Interviewer: The target is a bacterial HTH deoR-type domain-containing protein.

Target sequence: MKRSNEEIRQRREEILHYLLENGKTEIKKLSQYFQVSEMTIRRDCAKLAEMGQITQSFGIVECYQEVEGQKNDPLEQIKLALAKESARHVKNGDTLFINTSSTATASLQFLKDTSIILMTNNLAVAKIEHHPDSSIILSGGEIRYSKQALTGDIAVDSFAHARSDISIIGCDGVDLTTGITTSVFHEAKINSKIIENSSTLIVVCDYRKIGHQANFTIGKIEDIDILITDSYADEKVLTALEKMGIQIIQVQV

Starting minibinder sequence: SLEKLIDMMMVLGRKAQAFNIQLERVEADGNPSAEMINIAIENGNYYKMALEDVIDEAKEVKKELQ

Predicted complex (target, then binder):
Amino acid sequence: MKRSNEEIRQRREEILHYLLENGKTEIKKLSQYFQVSEMTIRRDCAKLAEMGQITQSFGIVECYQEVEGQKNDPLEQIKLALAKESARHVKNGDTLFINTSSTATASLQFLKDTSIILMTNNLAVAKIEHHPDSSIILSGGEIRYSKQALTGDIAVDSFAHARSDISIIGCDGVDLTTGITTSVFHEAKINSKIIENSSTLIVVCDYRKIGHQANFTIGKIEDIDILITDSYADEKVLTALEKMGIQIIQVQV
Amino acid sequence: SLEKLIDMMMVLGRKAQAFNIQLERVEADGNPSAEMINIAIENGNYYKMALEDVIDEAKEVKKELQ
């Protein structure tokens, strides 16, 4: 007897709910629980996997889970290590510029005991705990909700009349030929102004950014005082950067 | 070559710094985890390997000067 499309959809929703409650489950166990053949379960799971709702391997299935933000995500561990190292360079009373980089912004987690004057165009800082004596200055500008960033001429002008003691920024590329680059057009001018008005510039970049060229230049290699990267970065590129007078700090992750 | 040796000495310097940073973290913690100690061991191994590479290259440079 042929099952209706409604019955098939209902069973697939129930399989997904079962996996949410029970975690990794064998196809055989699903077949027993739902009282259908293993072939029927395999077809249901194949459709759910095609839709991105589950993963399966060797007859075991589980709900799809994004790896970002989890402790075991290798890139997240790199980001936290770079952020922790960058924070060590910030002192009580410093004026600190931070751009919209998630790595640079993560440094604030390690500054809860450091009183600072923070200036940033990153809206996400409103959700971060700060030292009670710190001052948090958001730039003006147009909100780009997809990036949680303030952009445009008002944002640029906000940085034009200030100078930091220290700035922590991320980017999309650090390369000997193209300098410091970003792929985000609307932030390029703001990042350039932050770099221009930094007394000490710290750039935080994972290995993927070292030797990489993105679309829009925001600064020269010579603008970098300290480059913080991980142990996977290209050693030849790092050596060339050090020969230009940049302090390189590699952290193990 | 001498240029290769100098480049390897710069790599050695970065590995030494990474080891020292982790030792400072262990000292500051007061109650370090097994993971913090393991990271120090691994950084020490990378430092040791880089040092051995420099010594081996220095021996080759010495042969070229004789």

Designer: All structures and binding effects here come from computation, not measurement.

Interviewer: The first candidate makes the binder changes Gly13→Leu in helix 1, and Tyr46→Asp and Leu51→Phe in helix 2. Of the old residues, only Tyr46 reaches the target, grazing Gln252. Do these changes improve binding?

Designer: No, predicted binding is far worse, with no reliable placement on the target. The larger side chains may disturb the binder's own packing, or aspartate may be a poor substitute for the ring, but their effects can't be separated.

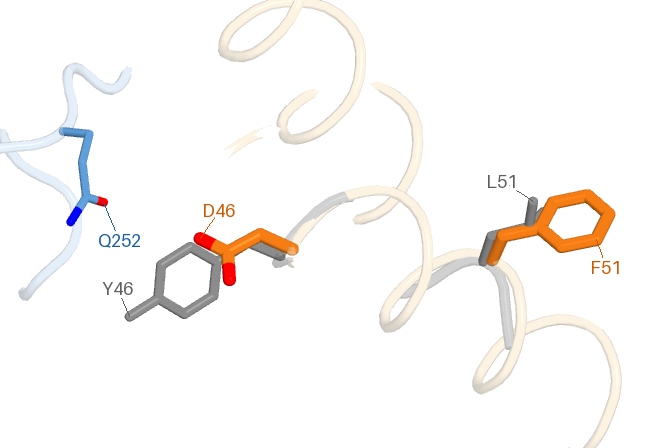
Tyr46→Asp and Leu51→Phe with target Gln252, showing old side chains in gray, new ones in orange and the target in blue. In every panel, a dashed line is a polar contact in that particular model; the text goes by what most predictions agree on, which may be fewer bonds.

Interviewer: Next are Gln17→Arg in helix 1 and Ile39→Thr in helix 2. Gln17 brushes the target strand at Gln247, Ile248 and Ile249, while Ile39 has no consistent partner. Would this candidate outcompete the template, our best design so far?

Designer: No, it is predicted to lose. Its position on the target is uncertain, so the contacts offer no explanation.

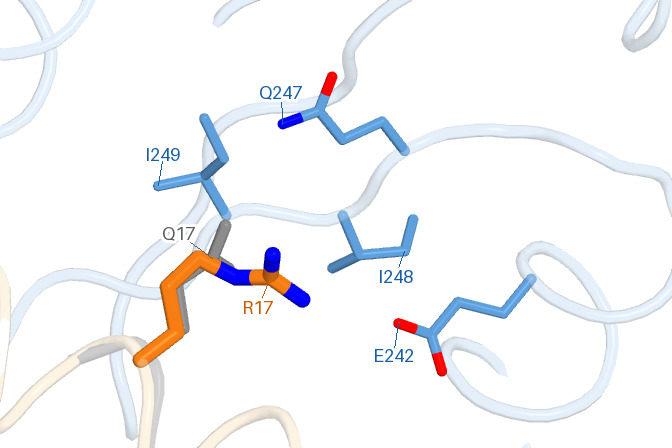
Gln17→Arg with target Glu242, Gln247, Ile248 and Ile249.

Interviewer: Take Glu42→Lys alone, at a helix 2 position with no lasting target contact. Is binding increased, decreased or unchanged?

Designer: Greatly decreased, in the prediction, and no clear binding arrangement emerges. The charge is reversed, but no lost contact accounts for the drop.

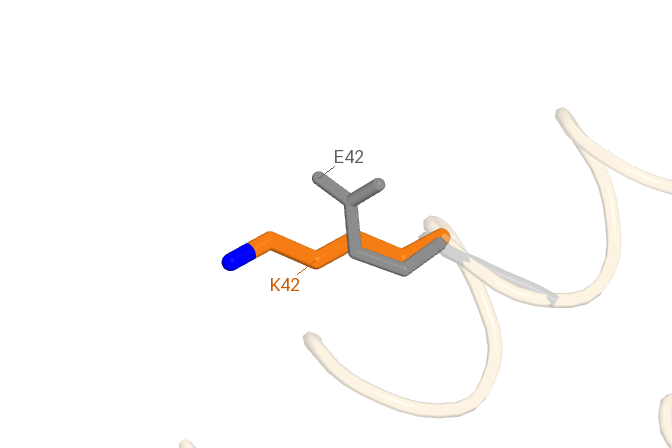
Glu42→Lys, with no target residue near enough to draw.

Interviewer: In helix 1, Asp7 rests against target Thr239 and forms a salt bridge with Lys243. Tighter or looser binding after Asp7→Ile?

Designer: Much looser, as modelled, with no dependable fit. Isoleucine cannot pair with lysine's positive charge, which suggests that the salt bridge matters.

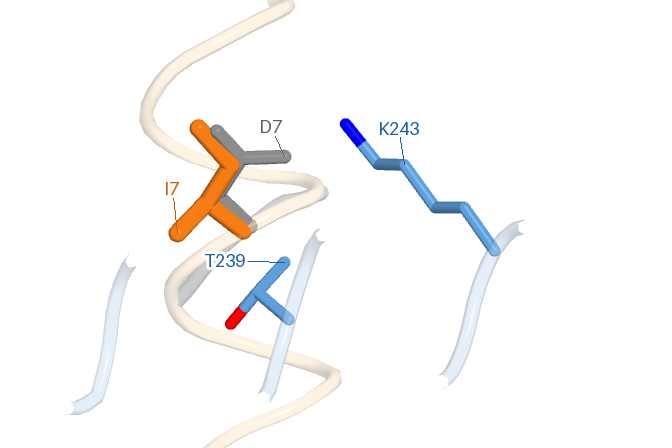
Asp7→Ile with target Thr239 and Lys243.

Interviewer: Also in helix 1, Val11 lies against target Glu235, while Glu24 and Arg25 form salt bridges with target Arg88 and Glu85, respectively. Do Val11→Leu, Glu24→Asp and Arg25→Lys together improve binding?

Designer: No, computed binding is far worse, and the complex is poorly defined. Each change keeps its chemical class but alters reach or shape, so geometry probably matters for at least one of them.

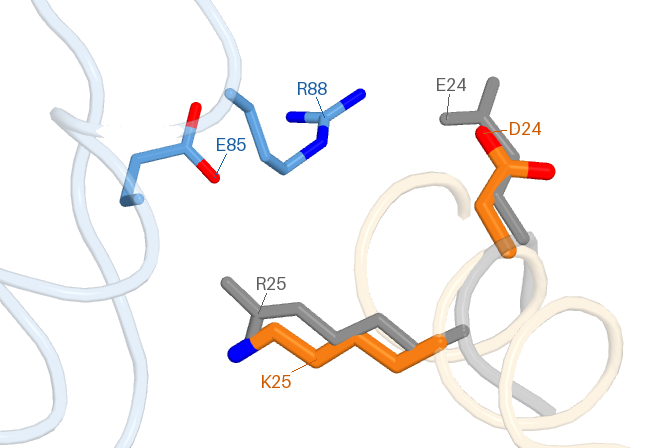
Arg25→Lys and Glu24→Asp with target Glu85 and Arg88.

Interviewer: Consider Met8→Leu in helix 1 with Asn43→Ala in helix 2. Met8 has no regular target partner, and Asn43 only skims the target's Gln252. Would this candidate outcompete the template?

Designer: Yes, by a wide predicted margin, and it becomes the template. Leu8 still has no regular partner, but Ala43 settles against Gln252. Elsewhere, binder Arg25 now lies against target Lys84, despite their like charges. Alanine is small and favors helices, so it may allow a closer fit, though Leu8 could also contribute.

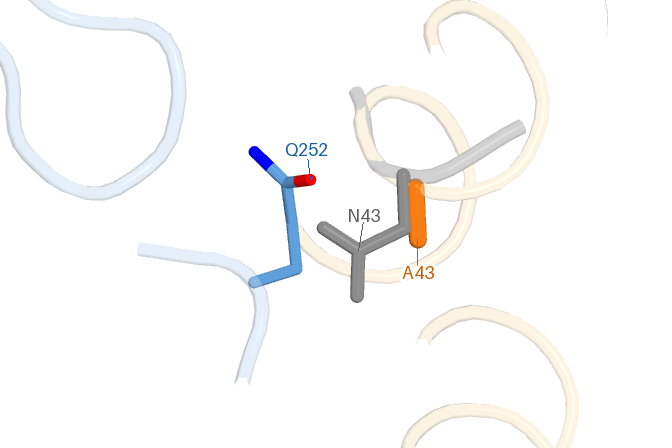
Asn43→Ala with target Gln252.

Interviewer: In helix 2, Asn38→Lys replaces a residue that grazes target Phe58, and Ala43→His replaces that alanine against target Gln252. How would you classify their joint effect on binding?

Designer: Sharply decreased, by prediction, with no trustworthy placement. Histidine may be too bulky where alanine fits, although the added lysine could also be responsible.

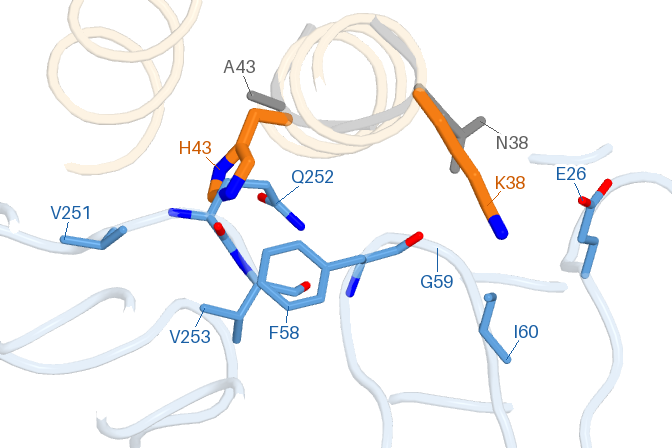
Ala43→His and Asn38→Lys with target Glu26, Phe58, Gly59, Ile60, Val251, Gln252 and Val253.

Interviewer: Binder Asp7 touches target Thr239 and pairs with Lys243, while binder Lys15, also in helix 1, pairs with target Glu235. Tighter or looser after Asp7→Arg and Lys15→Arg?

Designer: Far looser is the prediction, and the binder finds no definite position. Lys15→Arg preserves its charge, whereas Asp7→Arg would put a positive group near Lys243. Repulsion there is a plausible cause, though this pair doesn't isolate it.

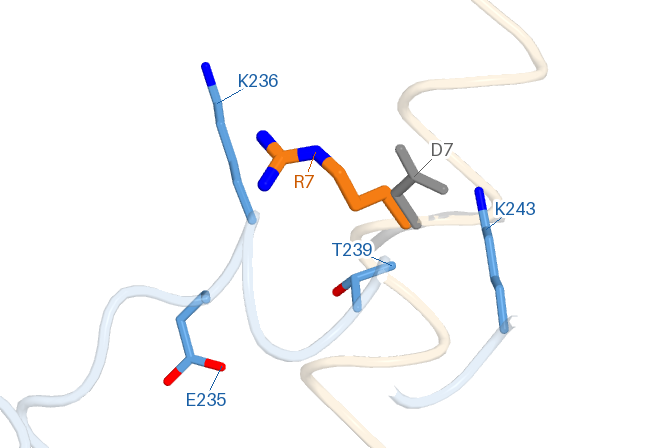
Asp7→Arg with target Glu235, Lys236, Thr239 and Lys243.

Interviewer: Now Asp7→Ala comes with Glu35→Lys and Asp53→Arg in helix 2. Asp7 meets target Thr239 and Lys243, Glu35 has no stable contact, and Asp53 forms a salt bridge with target Arg43. Does this improve binding?

Designer: No, it makes modelled binding much worse and leaves the arrangement unresolved. Both Asp7 and Asp53 give up a positively charged partner, so lost charge pairing is a likely reason.

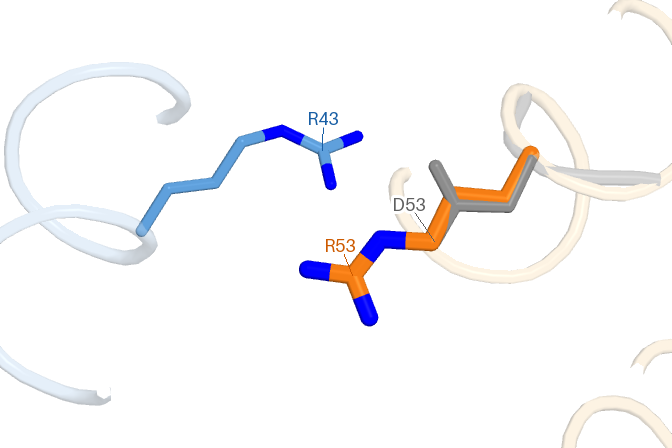
Asp53→Arg with target Arg43.

Interviewer: What about Gln17→Arg, Glu35→Lys and Asp56→Ala? Gln17 lightly touches target Gln247 through Ile249, and the helix 2 acids have no persistent target contact. Would this candidate beat the template?

Designer: No, it is expected to lose heavily. There is no convincing bound structure, and the old contacts are too slight to say why.

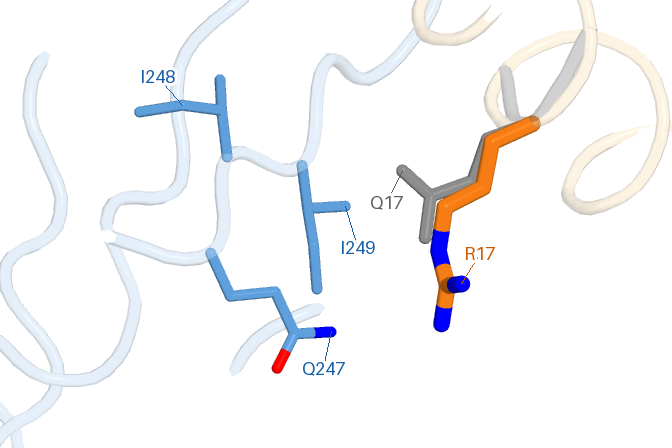
Gln17→Arg with target Gln247, Ile248 and Ile249.

Interviewer: Another candidate combines Arg25→His, Glu35→Asp and Ile39→Pro. On the target, Ala81's backbone takes a hydrogen bond from binder Arg25, Lys84 lies against it and Glu85 pairs with it. Binder Ile39 now rests on target Phe58 and Gln252, while Glu35 remains unengaged. Is binding increased, decreased or unchanged?

Designer: Strongly decreased, as computed, with no settled fit. Proline lacks the backbone hydrogen that a helix needs and may distort helix 2. Losing the arginine's contacts could add to the cost.

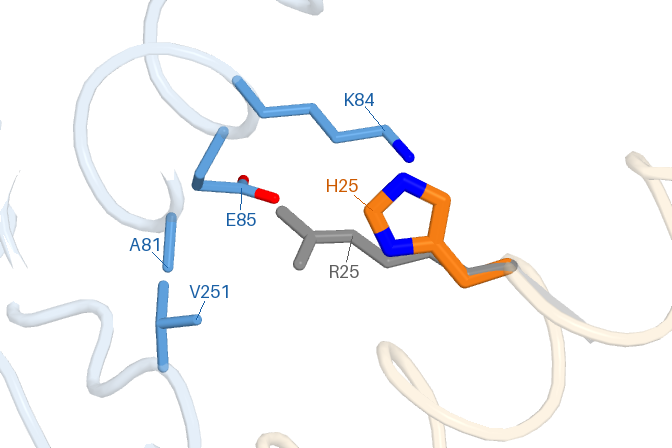
Arg25→His with target Ala81, Lys84, Glu85 and Val251.

Interviewer: Arg25→Tyr alone replaces that same arginine beside target Ala81, Lys84 and Glu85. Tighter or looser?

Designer: Much tighter in the prediction, and this becomes the template. Tyr25 lies against target Lys84 and Arg88 and hydrogen-bonds to Glu85. The neutral ring probably suits those long basic side chains, offering a broad surface without repulsion, while its hydroxyl keeps a polar link.

Elsewhere, binder Ile21 now meets target Glu85, binder Gln22 hydrogen-bonds to the backbone of target Gln252, and binder Glu24 regains its salt bridge with target Arg88.

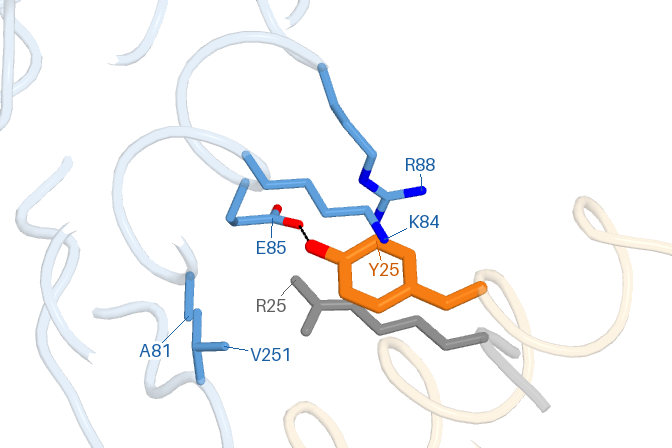
Arg25→Tyr with target Ala81, Lys84, Glu85, Arg88 and Val251.

Interviewer: Next come Met10→Lys, Arg14→Ser and Tyr25→Gln, all in helix 1. Met10 covers target Thr239, Glu242 and Lys243. Arg14 forms salt bridges with target Glu235 and Glu242, hydrogen-bonds to Thr239 and Glu235's backbone, and leans on Leu238 and Ile248. Tyr25 has the contacts you just described. Do these changes improve binding?

Designer: No, predicted binding is far worse, with no credible placement. Serine is too short and uncharged to stand in for Arg14, and the methionine and ring surfaces go too. Any of these losses could contribute.

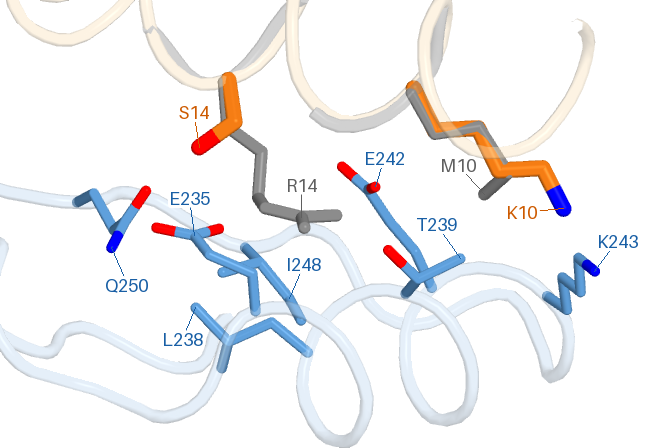
Arg14→Ser and Met10→Lys with target Glu235, Leu238, Thr239, Glu242, Lys243, Ile248 and Gln250.

Interviewer: Glu57, in helix 2, makes no sustained contact with the target. Would the Glu57→Lys candidate outcompete the template?

Designer: No, it is predicted to fall far behind, with its position in doubt. Direct contacts don't explain this, though the binder's overall charge or internal interactions might.

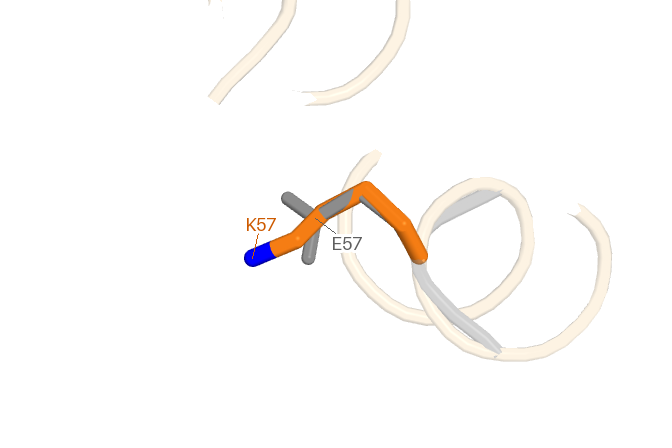
Glu57→Lys, with no target residue within drawing range.

Interviewer: Arg14→Trp replaces the arginine spanning target Glu235 and Glu242, and Tyr46→Thr replaces a ring now resting on target Gln252. How would you classify the effect?

Designer: Computed binding is greatly decreased, and no well-defined complex results. Tryptophan offers bulk but cannot form arginine's salt bridges, while threonine offers less surface than tyrosine. Either may be costly.

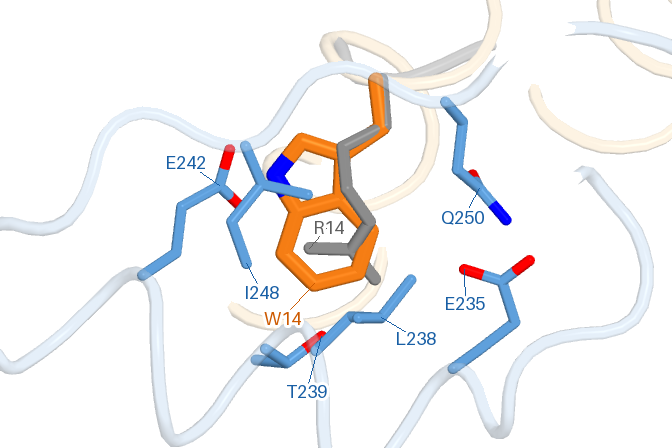
Arg14→Trp with target Glu235, Leu238, Thr239, Glu242, Ile248 and Gln250.

Interviewer: Binder Glu24 pairs with target Arg88. Tighter or looser after Glu24→Arg?

Designer: Looser, as modelled. Arg24 does lie against Arg88, but like charges now sit where there was a salt bridge, which probably outweighs that packing.

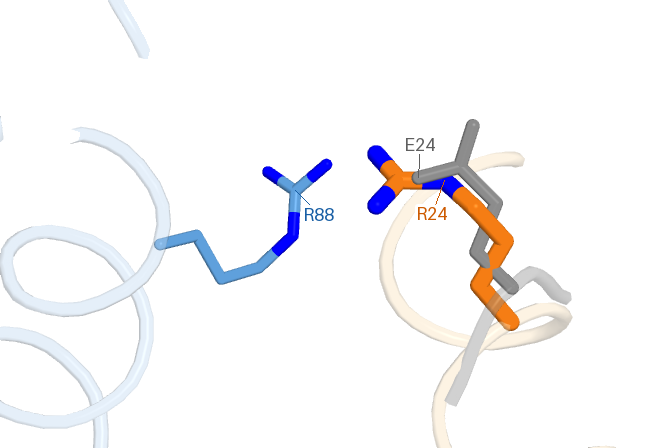
Glu24→Arg with target Arg88.

Interviewer: Take Gln17→Arg, Glu35→Val and Glu42→Lys together. In this template, Gln17 rests on target Ile249, Glu35 has no firm partner, and Glu42 grazes target Gln252. Does the combination improve binding?

Designer: Yes, predicted binding improves, and all three changes are kept. Arg17 stays against Ile249. Val35 nestles against the target loop at Glu66, Val67 and Glu68. Lys42 lies along target Gln252 and hydrogen-bonds to the backbones of Tyr64 and Val253. Binder Ser33 and Tyr46 also gain hydrogen bonds to target Glu68 and Gln53, respectively, and binder Asn38 meets target Glu66.

Removing negative charges may let helix 2 approach that acidic loop. Yet Glu42→Lys alone fares far worse in the starting design, and Gln17→Arg appears in losing candidates, so context seems to matter and no single change earns the credit.

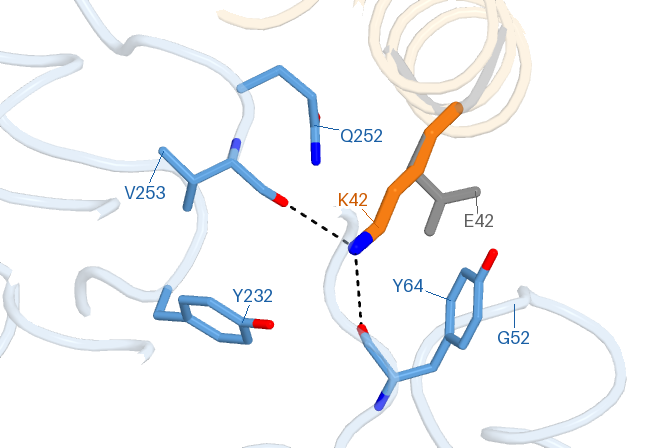
Glu42→Lys with target Gly52, Tyr64, Tyr232, Gln252 and Val253.

Interviewer: Which design ranks highest overall?

Designer: That one, carrying Met8→Leu, Gln17→Arg, Arg25→Tyr, Glu35→Val, Glu42→Lys and Asn43→Ala. Its predicted binding is far better than the starting design's, and its interface is modelled with confidence.

Final sequence: SLEKLIDLMMVLGRKARAFNIQLEYVEADGNPSAVMINIAIKAGNYYKMALEDVIDEAKEVKKELQ

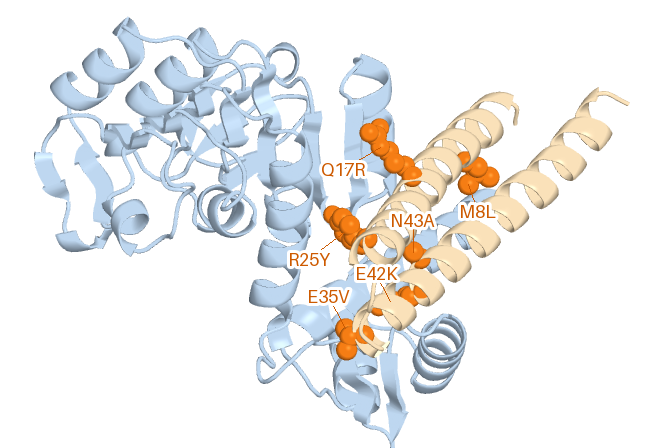
The whole final complex, with the target in pale blue, the binder in pale orange and side chains that differ from the start as orange spheres.

Interviewer: What does this target want from a binder?

Designer: Along helix 1, the predictions favor matched charges: acids at binder positions 7 and 24 for target Lys243 and Arg88, and arginine at 14 between target Glu235 and Glu242. Binder Met10, Val11 and Lys15 surround that arginine, though none of those four is varied alone. At 25, they favor tyrosine, whose neutral ring lies against target Lys84 and Arg88 while its hydroxyl bonds to Glu85.

Along helix 2, where the support comes from combined changes, they favor a small residue at 43 and tyrosine at 46 against target Gln252, with valine at 35 against the acidic loop and lysine at 42 reaching the target's backbone.

They disfavor removing the acid at 7 or reversing it at 24. Candidates that replace Arg14, enlarge position 43 or put proline in helix 2 also rank poorly. Even positions with no apparent target contact call for care, since a lone charge reversal there can sharply weaken predicted binding.